# Side-chain replacements in a minibinder against an ABC transporter protein

The binder covered a largely hydrophobic stretch of β-strands, bordered by helices and charged loops, on an ABC transporter family protein from Actinomycetota.

Target sequence: MPTVAQDVAFGPANFGVTGDELRARVSDALAAVGMSEHAERSPSHLSGGQRRRVALATVLACRPDVLVLDEPSANLDPVARRELAEVLLGLDTTLMLVTHDLPYAAQLCDRAVIIDDGRLVADGPVLELLADAELLGRHRLELPWGFAVPRS

Starting binder, 70 residues: QNIDITAEALKEALKNKLKIIIIKVGIPSEDILEKIYEVLKKEGMLPEDNEPPKIFYLDKKNPGLYLRLV

Predicted structure:
Amino acid sequence: MPTVAQDVAFGPANFGVTGDELRARVSDALAAVGMSEHAERSPSHLSGGQRRRVALATVLACRPDVLVLDEPSANLDPVARRELAEVLLGLDTTLMLVTHDLPYAAQLCDRAVIIDDGRLVADGPVLELLADAELLGRHRLELPWGFAVPRS
Amino acid sequence: QNIDITAEALKEALKNKLKIIIIKVGIPSEDILEKIYEVLKKEGMLPEDNEPPKIFYLDKKNPGLYLRLV
């Protein structure tokens, strides 16, 4: 697409959204991801973190009830990773995060489900599961060195 | 394989707007996402063909790719 705004508009337009509602959806989605000032830029000129936030905006413009993200923090520098987390925290949608980035999940999620080799091995409050080092070790998971699980 | 708990967790998350992590070990994400789709279909939660999807995911390898699950 020639611009970021046109890229974000593509999904809703395919579902018949037009006129003022289309413009409002694009504006709201770009604001939600902190990309309003980039609306008229070419997507080819964006950084990797900016591209990921624009990709998220393309989905948000469709006003989903559930947002499923596959490894959203992957390959982001530390600033981009934090900025994306701030966007995700501000969303008013159900979020399902498929990842092994446990500190990211601890910041973003309420409930954790651990599936190992296709089998459910744990389901519960995310902070309780992440505090259980023995559980994590049995399933080849570990917190980064020096990370402390947040408490109440 | 038993991922029925995913359906229960998803239904509760929808009702209460919860945020859920799925930590996967030893299987590709596509298998998890396909199972999520099958569970939503079984629970009657998929939109009709002419309605916007309610569930999206972003492919980590192709972040500009627009993917539709539900």

The binder's first strand ran between target segments L95–T99 and R111–I115, hydrogen-bonding to both backbones. All structures and changes in binding described here were computed, and none was measured. Each design was built on the best one so far, called the reference, and compared with it. Replaced residues always belong to the binder.

## 1. L14→R + K54→H

L14, in the first helix, rested against target V66, while loop residue K54 paired with the backbone of target D65 and V66. The variant was predicted to bind less strongly and was dropped. No reliable pose emerged, but a charge beside nonpolar V66 may have been costly.

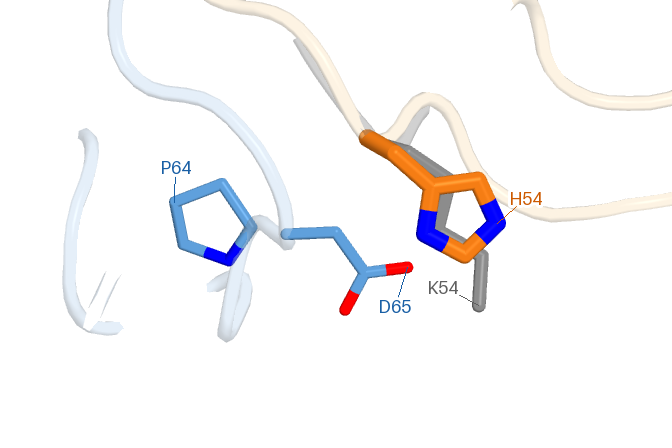
K54→H near target P64 and D65, with the old side chain gray, the new one orange and target residues blue. Dashes in these pictures mark polar contacts in a single prediction; a bond that most other predictions lack is treated as absent in the text.

## 2. N2→T + I5→Y

In the N-terminal loop, N2 grazed target G118 and I5 touched target L120 and D123. The pair was a predicted wash, so the reference stayed. T2 still grazed G118 and Y5 kept L120, suggesting some tolerance in this loop.

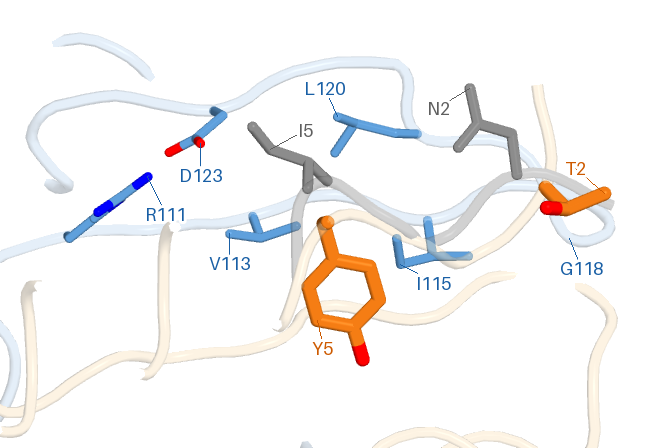
I5→Y and N2→T near target G118, L120 and D123.

## 3. A9→S + I20→W

A9 in the first helix and I20 in the first strand both touched target R111, and I20 paired with target L95 and L97. With both replacements, predicted engagement was worse than for the reference. The binder could not be placed reliably; tryptophan may have been too bulky between the strands.

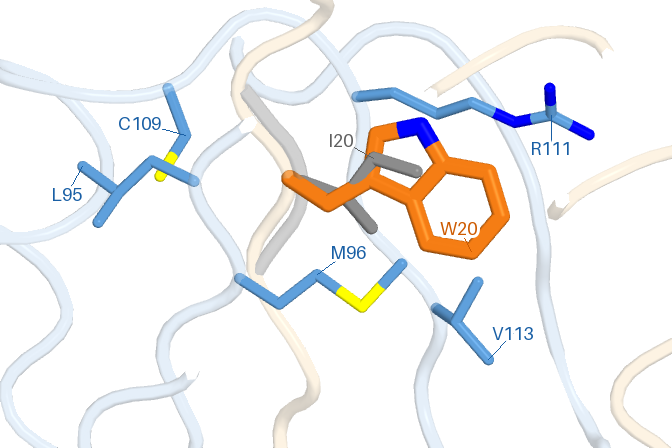
I20→W among target L95, M96 and R111.

## 4. I21→A + Y66→A

First-strand I21 contacted target T99, A105, C109 and A112; third-strand Y66 contacted target G11, T58, V59 and C62. The variant was predicted to bind far more strongly, and became the reference.

A21 kept its backbone bonds and all those neighbours except T99, while A66 had no persistent contact. Binder K24 gained a backbone bond to target T99. Removing bulk may have let the strand seat better, although neither alanine was tested alone.

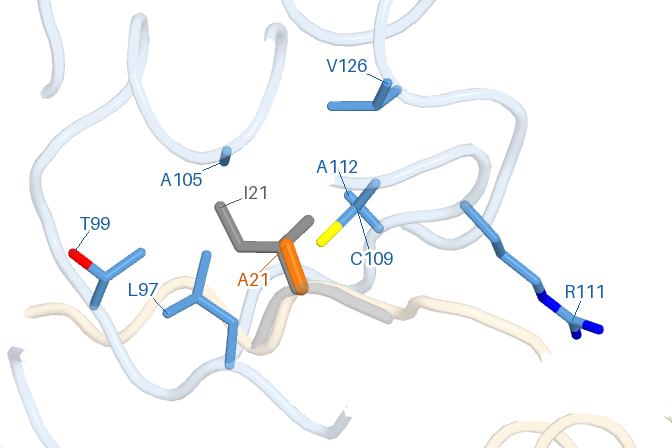
I21→A among target T99, A105, C109 and A112.

## 5. L18→T + I22→Y

Loop residue L18 paired with target L95, and first-strand I22 lay against target M96, V98 and V113. The models indicated a probable impairment. Both new residues kept those contacts, but binder L14 and I20 lost target M96, so the tyrosine ring may have crowded its neighbours.

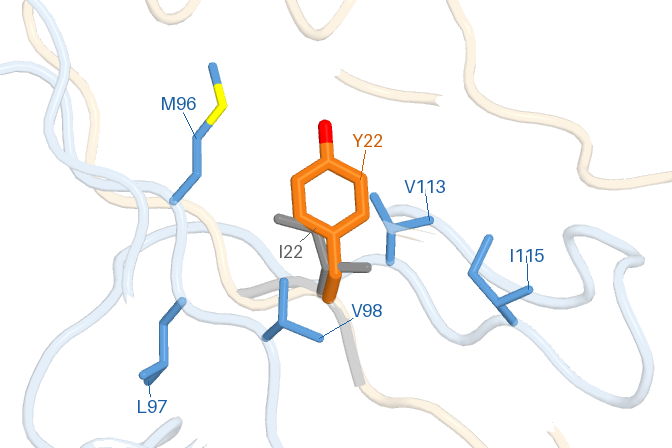
I22→Y beside target M96, V98 and V113.

## 6. I22→L + I23→M

I22 occupied that same hydrophobic patch, while I23, on the strand's other face, touched target L102, I114 and L141. With these replacements, predicted engagement was far worse than for the reference. No dependable pose was available to inspect, but both replacements removed β-branching, which generally favors an extended strand.

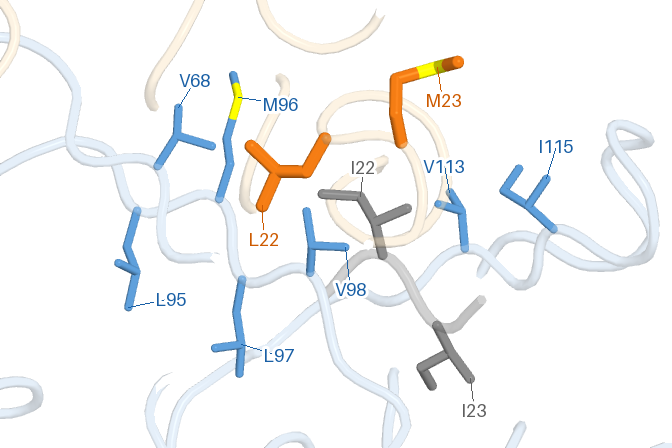
I22→L + I23→M laid onto the earlier design's pose, near target M96, V98, V113 and I115.

## 7. I27→K + L33→Y + Y57→L

Loop residue I27 touched target D117 and G118, second-helix L33 touched target D70, and second-strand Y57 brushed target V68 and L69. This variant was expected to bind less strongly.

K27 made a backbone bond to D117, Y33 hydrogen-bonded to D70, and L57 met V68. However, binder K24 lost its links to target E71 and T99, which perhaps outweighed those gains.

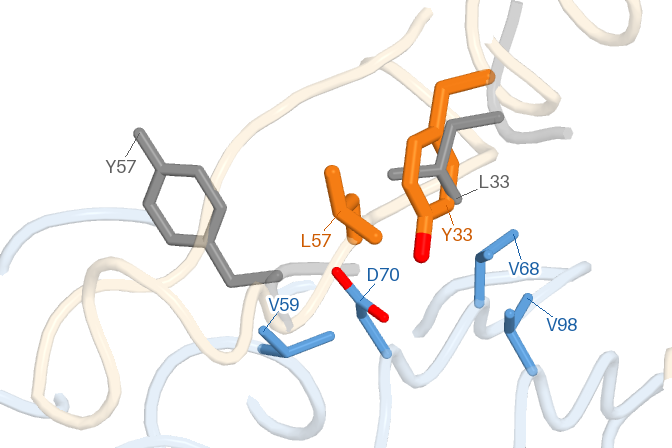
L33→Y and Y57→L near target V68, D70 and V98.

## 8. I20→R + P52→V

I20 lay against target M96 and R111, and loop residue P52 against target F15. The pair was a predicted impairment. V52 kept F15, while R20 formed a salt bridge with target D110 but sat close to R111. Repulsion between the arginines may have cost more than the bridge supplied.

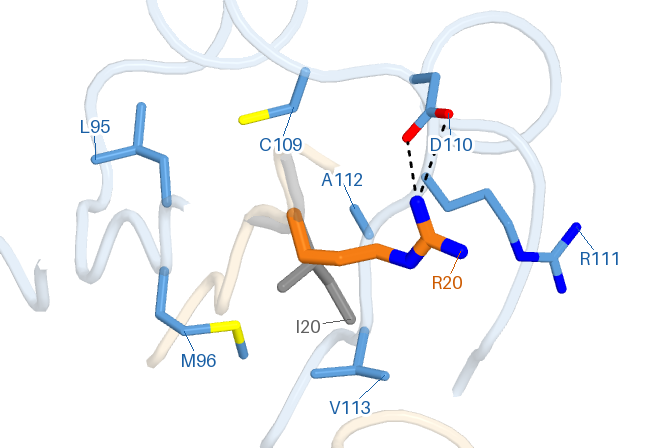
I20→R beside target M96, D110 and R111.

## 9. L33→M + M45→F

L33 touched target D70, and loop residue M45 only skimmed target D65 and V66. With both replaced, the target was predicted to be engaged about as well as by the reference, which stayed. M33 added target V68 and F45 settled against V66, but the extra contact brought no evident benefit.

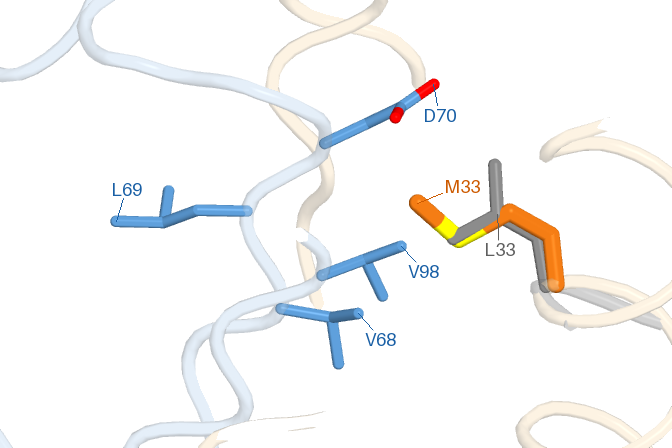
L33→M near target V68, D70 and V98.

## 10. A9→L + K24→P + G64→Y

A9 grazed target R111, V113 and D123. First-strand K24 touched target V98, formed a salt bridge with E71 and paired with T99, whereas third-strand G64 had no lasting contact. The variant was predicted to bind more strongly, and all three replacements were carried forward.

The pose shifted. P24 met target V98 and H100, Y64 reached target V59 and L69, and binder D4 bonded to the backbones of target G118 and L120. L9 remained peripheral. New nonpolar packing may have repaid the lost salt bridge, but the contributions could not be separated.

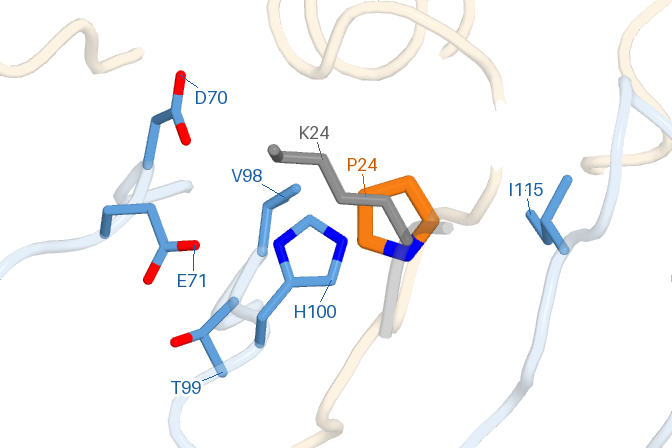
K24→P among target E71, V98, T99 and H100.

## 11. L14→F + L18→Q

L14 touched target V66 and T94, and L18 paired with target L95. This was a probable wash in the models and was not kept. F14 added target M96, and Q18 kept its pairing while hydrogen-bonding to target R111. Position 14 apparently had room for a larger hydrophobic group.

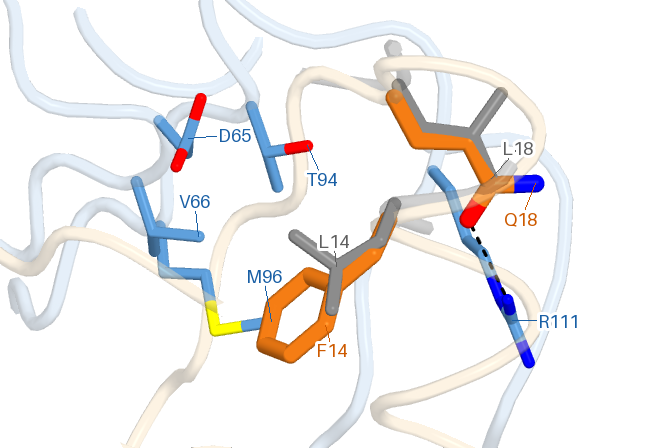
L14→F and L18→Q near target V66, T94, M96 and R111.

## 12. A13→F + L33→K

First-helix A13 made a backbone bond to target T94, and L33 now touched target V68, D70 and V98. With the pair in place, modelled engagement roughly matched the reference, which stayed. F13 met target M96 and R111, and K33 formed a salt bridge with D70, possibly offsetting its lost hydrophobic contacts.

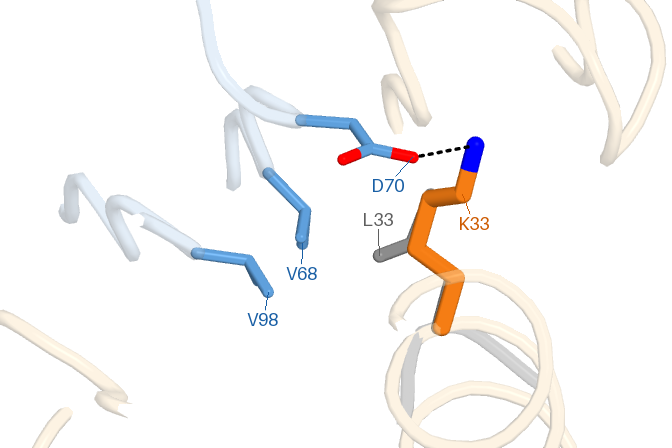
L33→K beside target V68, D70 and V98.

## 13. L58→M + D59→E

Second-strand L58 touched target A55, and loop residue D59 formed a salt bridge with target R52. The variant was expected to bind about as strongly and was set aside. M58 added target L56, while E59 held no stable contact, suggesting that the bridge was dispensable.

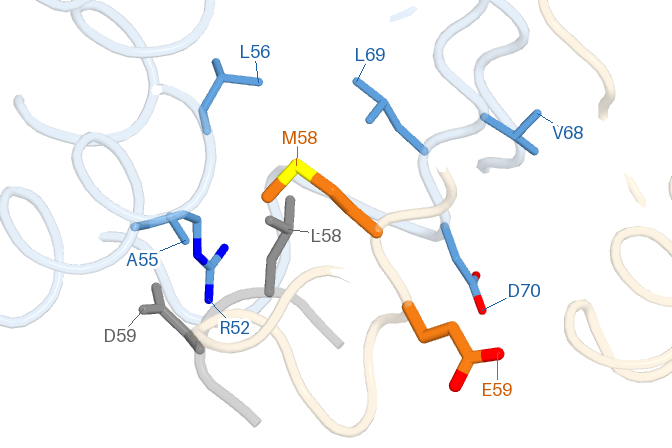
L58→M and D59→E near target R52, A55 and L56, with the old binder laid onto the new pose.

## 14. L9→K + I36→K

L9 lightly touched target R111, V113 and D123, and second-helix I36 rested on target V68. The computed outcome was an impairment, and a large one.

K9 formed a salt bridge with D123 but approached the like charge of R111, while K36 hardly reached V68. The pose moved and binder D4 lost its bonds. Repulsion, a charge on nonpolar surface, or both could have been responsible.

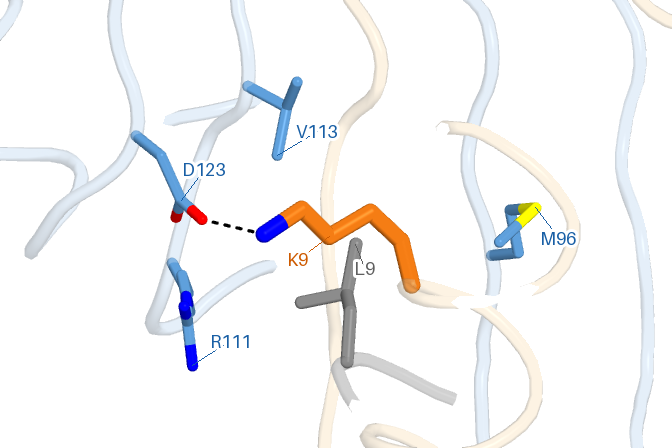
L9→K near target R111, V113 and D123.

## 15. L14→I + L58→A

L14 contacted target V66 and T94, and L58 contacted target A55. With both replaced, the target was predicted to be held about as well, and the reference stayed. I14 kept only V66 and A58 lost steady contact, so the leucine at 58 seemed to contribute little.

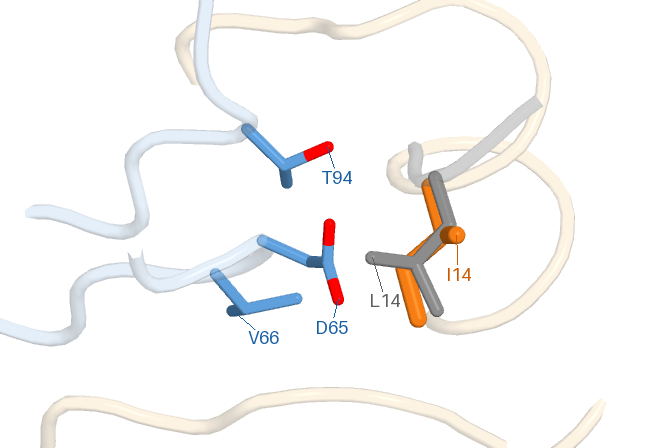
L14→I beside target D65, V66 and T94.

## 16. A21→E + S29→Y + P63→R

A21 sat against target C109 and A112, while second-helix S29 and third-strand P63 both hydrogen-bonded to target D70. The variant was predicted to bind far less strongly. No trustworthy pose resulted. Burying glutamate in a small nonpolar site was one plausible cause, and disturbing the bonds to D70 another.

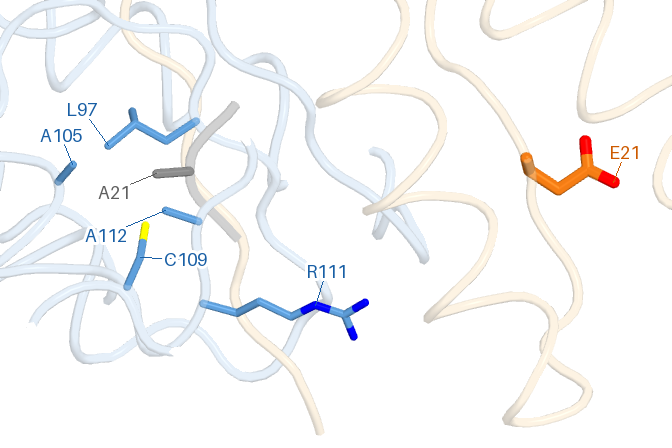
A21→E laid onto the earlier design's pose, near target A105, C109 and A112.

## 17. K19→E + I20→V

First-strand K19 lay along target L89, L95 and C109 and bonded to the backbone of target L91. I20 paired with target L95 and L97 and touched R111. The result was a predicted impairment.

E19 lost L89 and L91, and V20 kept only its L97 pairing. The shorter side chains, or the reversed charge near target D110, may have loosened this end of the strand.

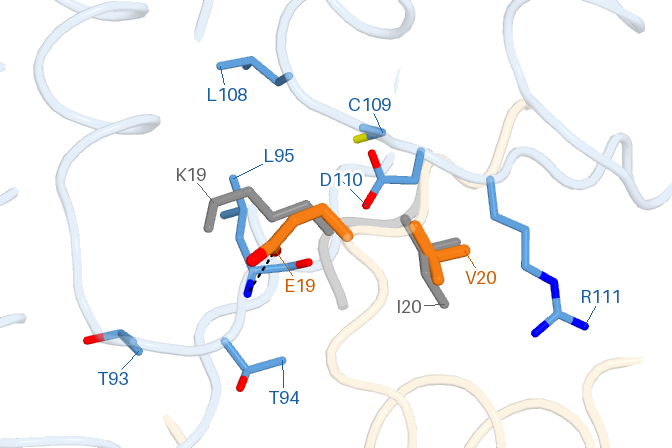
K19→E and I20→V near target L95, C109, D110 and R111.

## The final design and the target's preferences

Design 10 was the best overall and was predicted to bind far more strongly than the start. It carried A9→L + I21→A + K24→P + G64→Y + Y66→A.

Final sequence: QNIDITAELLKEALKNKLKIAIIPVGIPSEDILEKIYEVLKKEGMLPEDNEPPKIFYLDKKNPYLALRLV

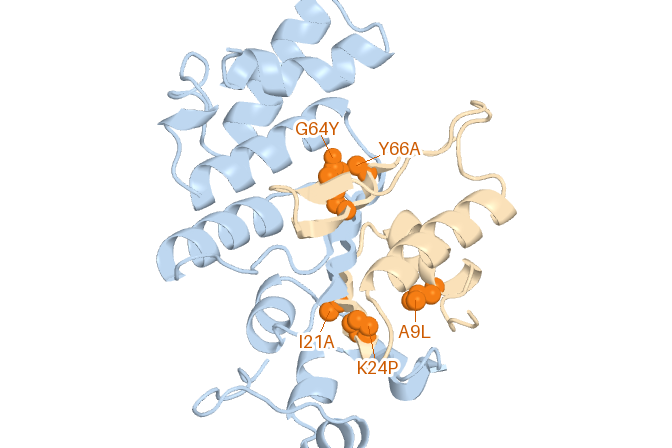
The final complex, with the target pale blue, the binder pale orange and side chains that differ from the start as orange spheres.

The predictions favored an interface carried by backbone pairing, with binder residues 19–25 between two target strands and residues 63–67 along target D65–D70. In the first strand they favored lysine at 19, isoleucine at 20, 22 and 23, a small alanine at 21 and proline at 24. In the third they favored tyrosine at 64, against target V59 and L69, with alanine at 66. Because replacements always came in groups, each preference remained an inference.

Binder position 14 accepted several hydrophobic side chains, and 33, 58 and 59 tolerated change without predicted gain. The models argued against enlarging or unbranching the first strand's isoleucines, placing new positive charge beside target R111, and putting charges at binder positions 14, 21 or 36, which faced nonpolar target surface.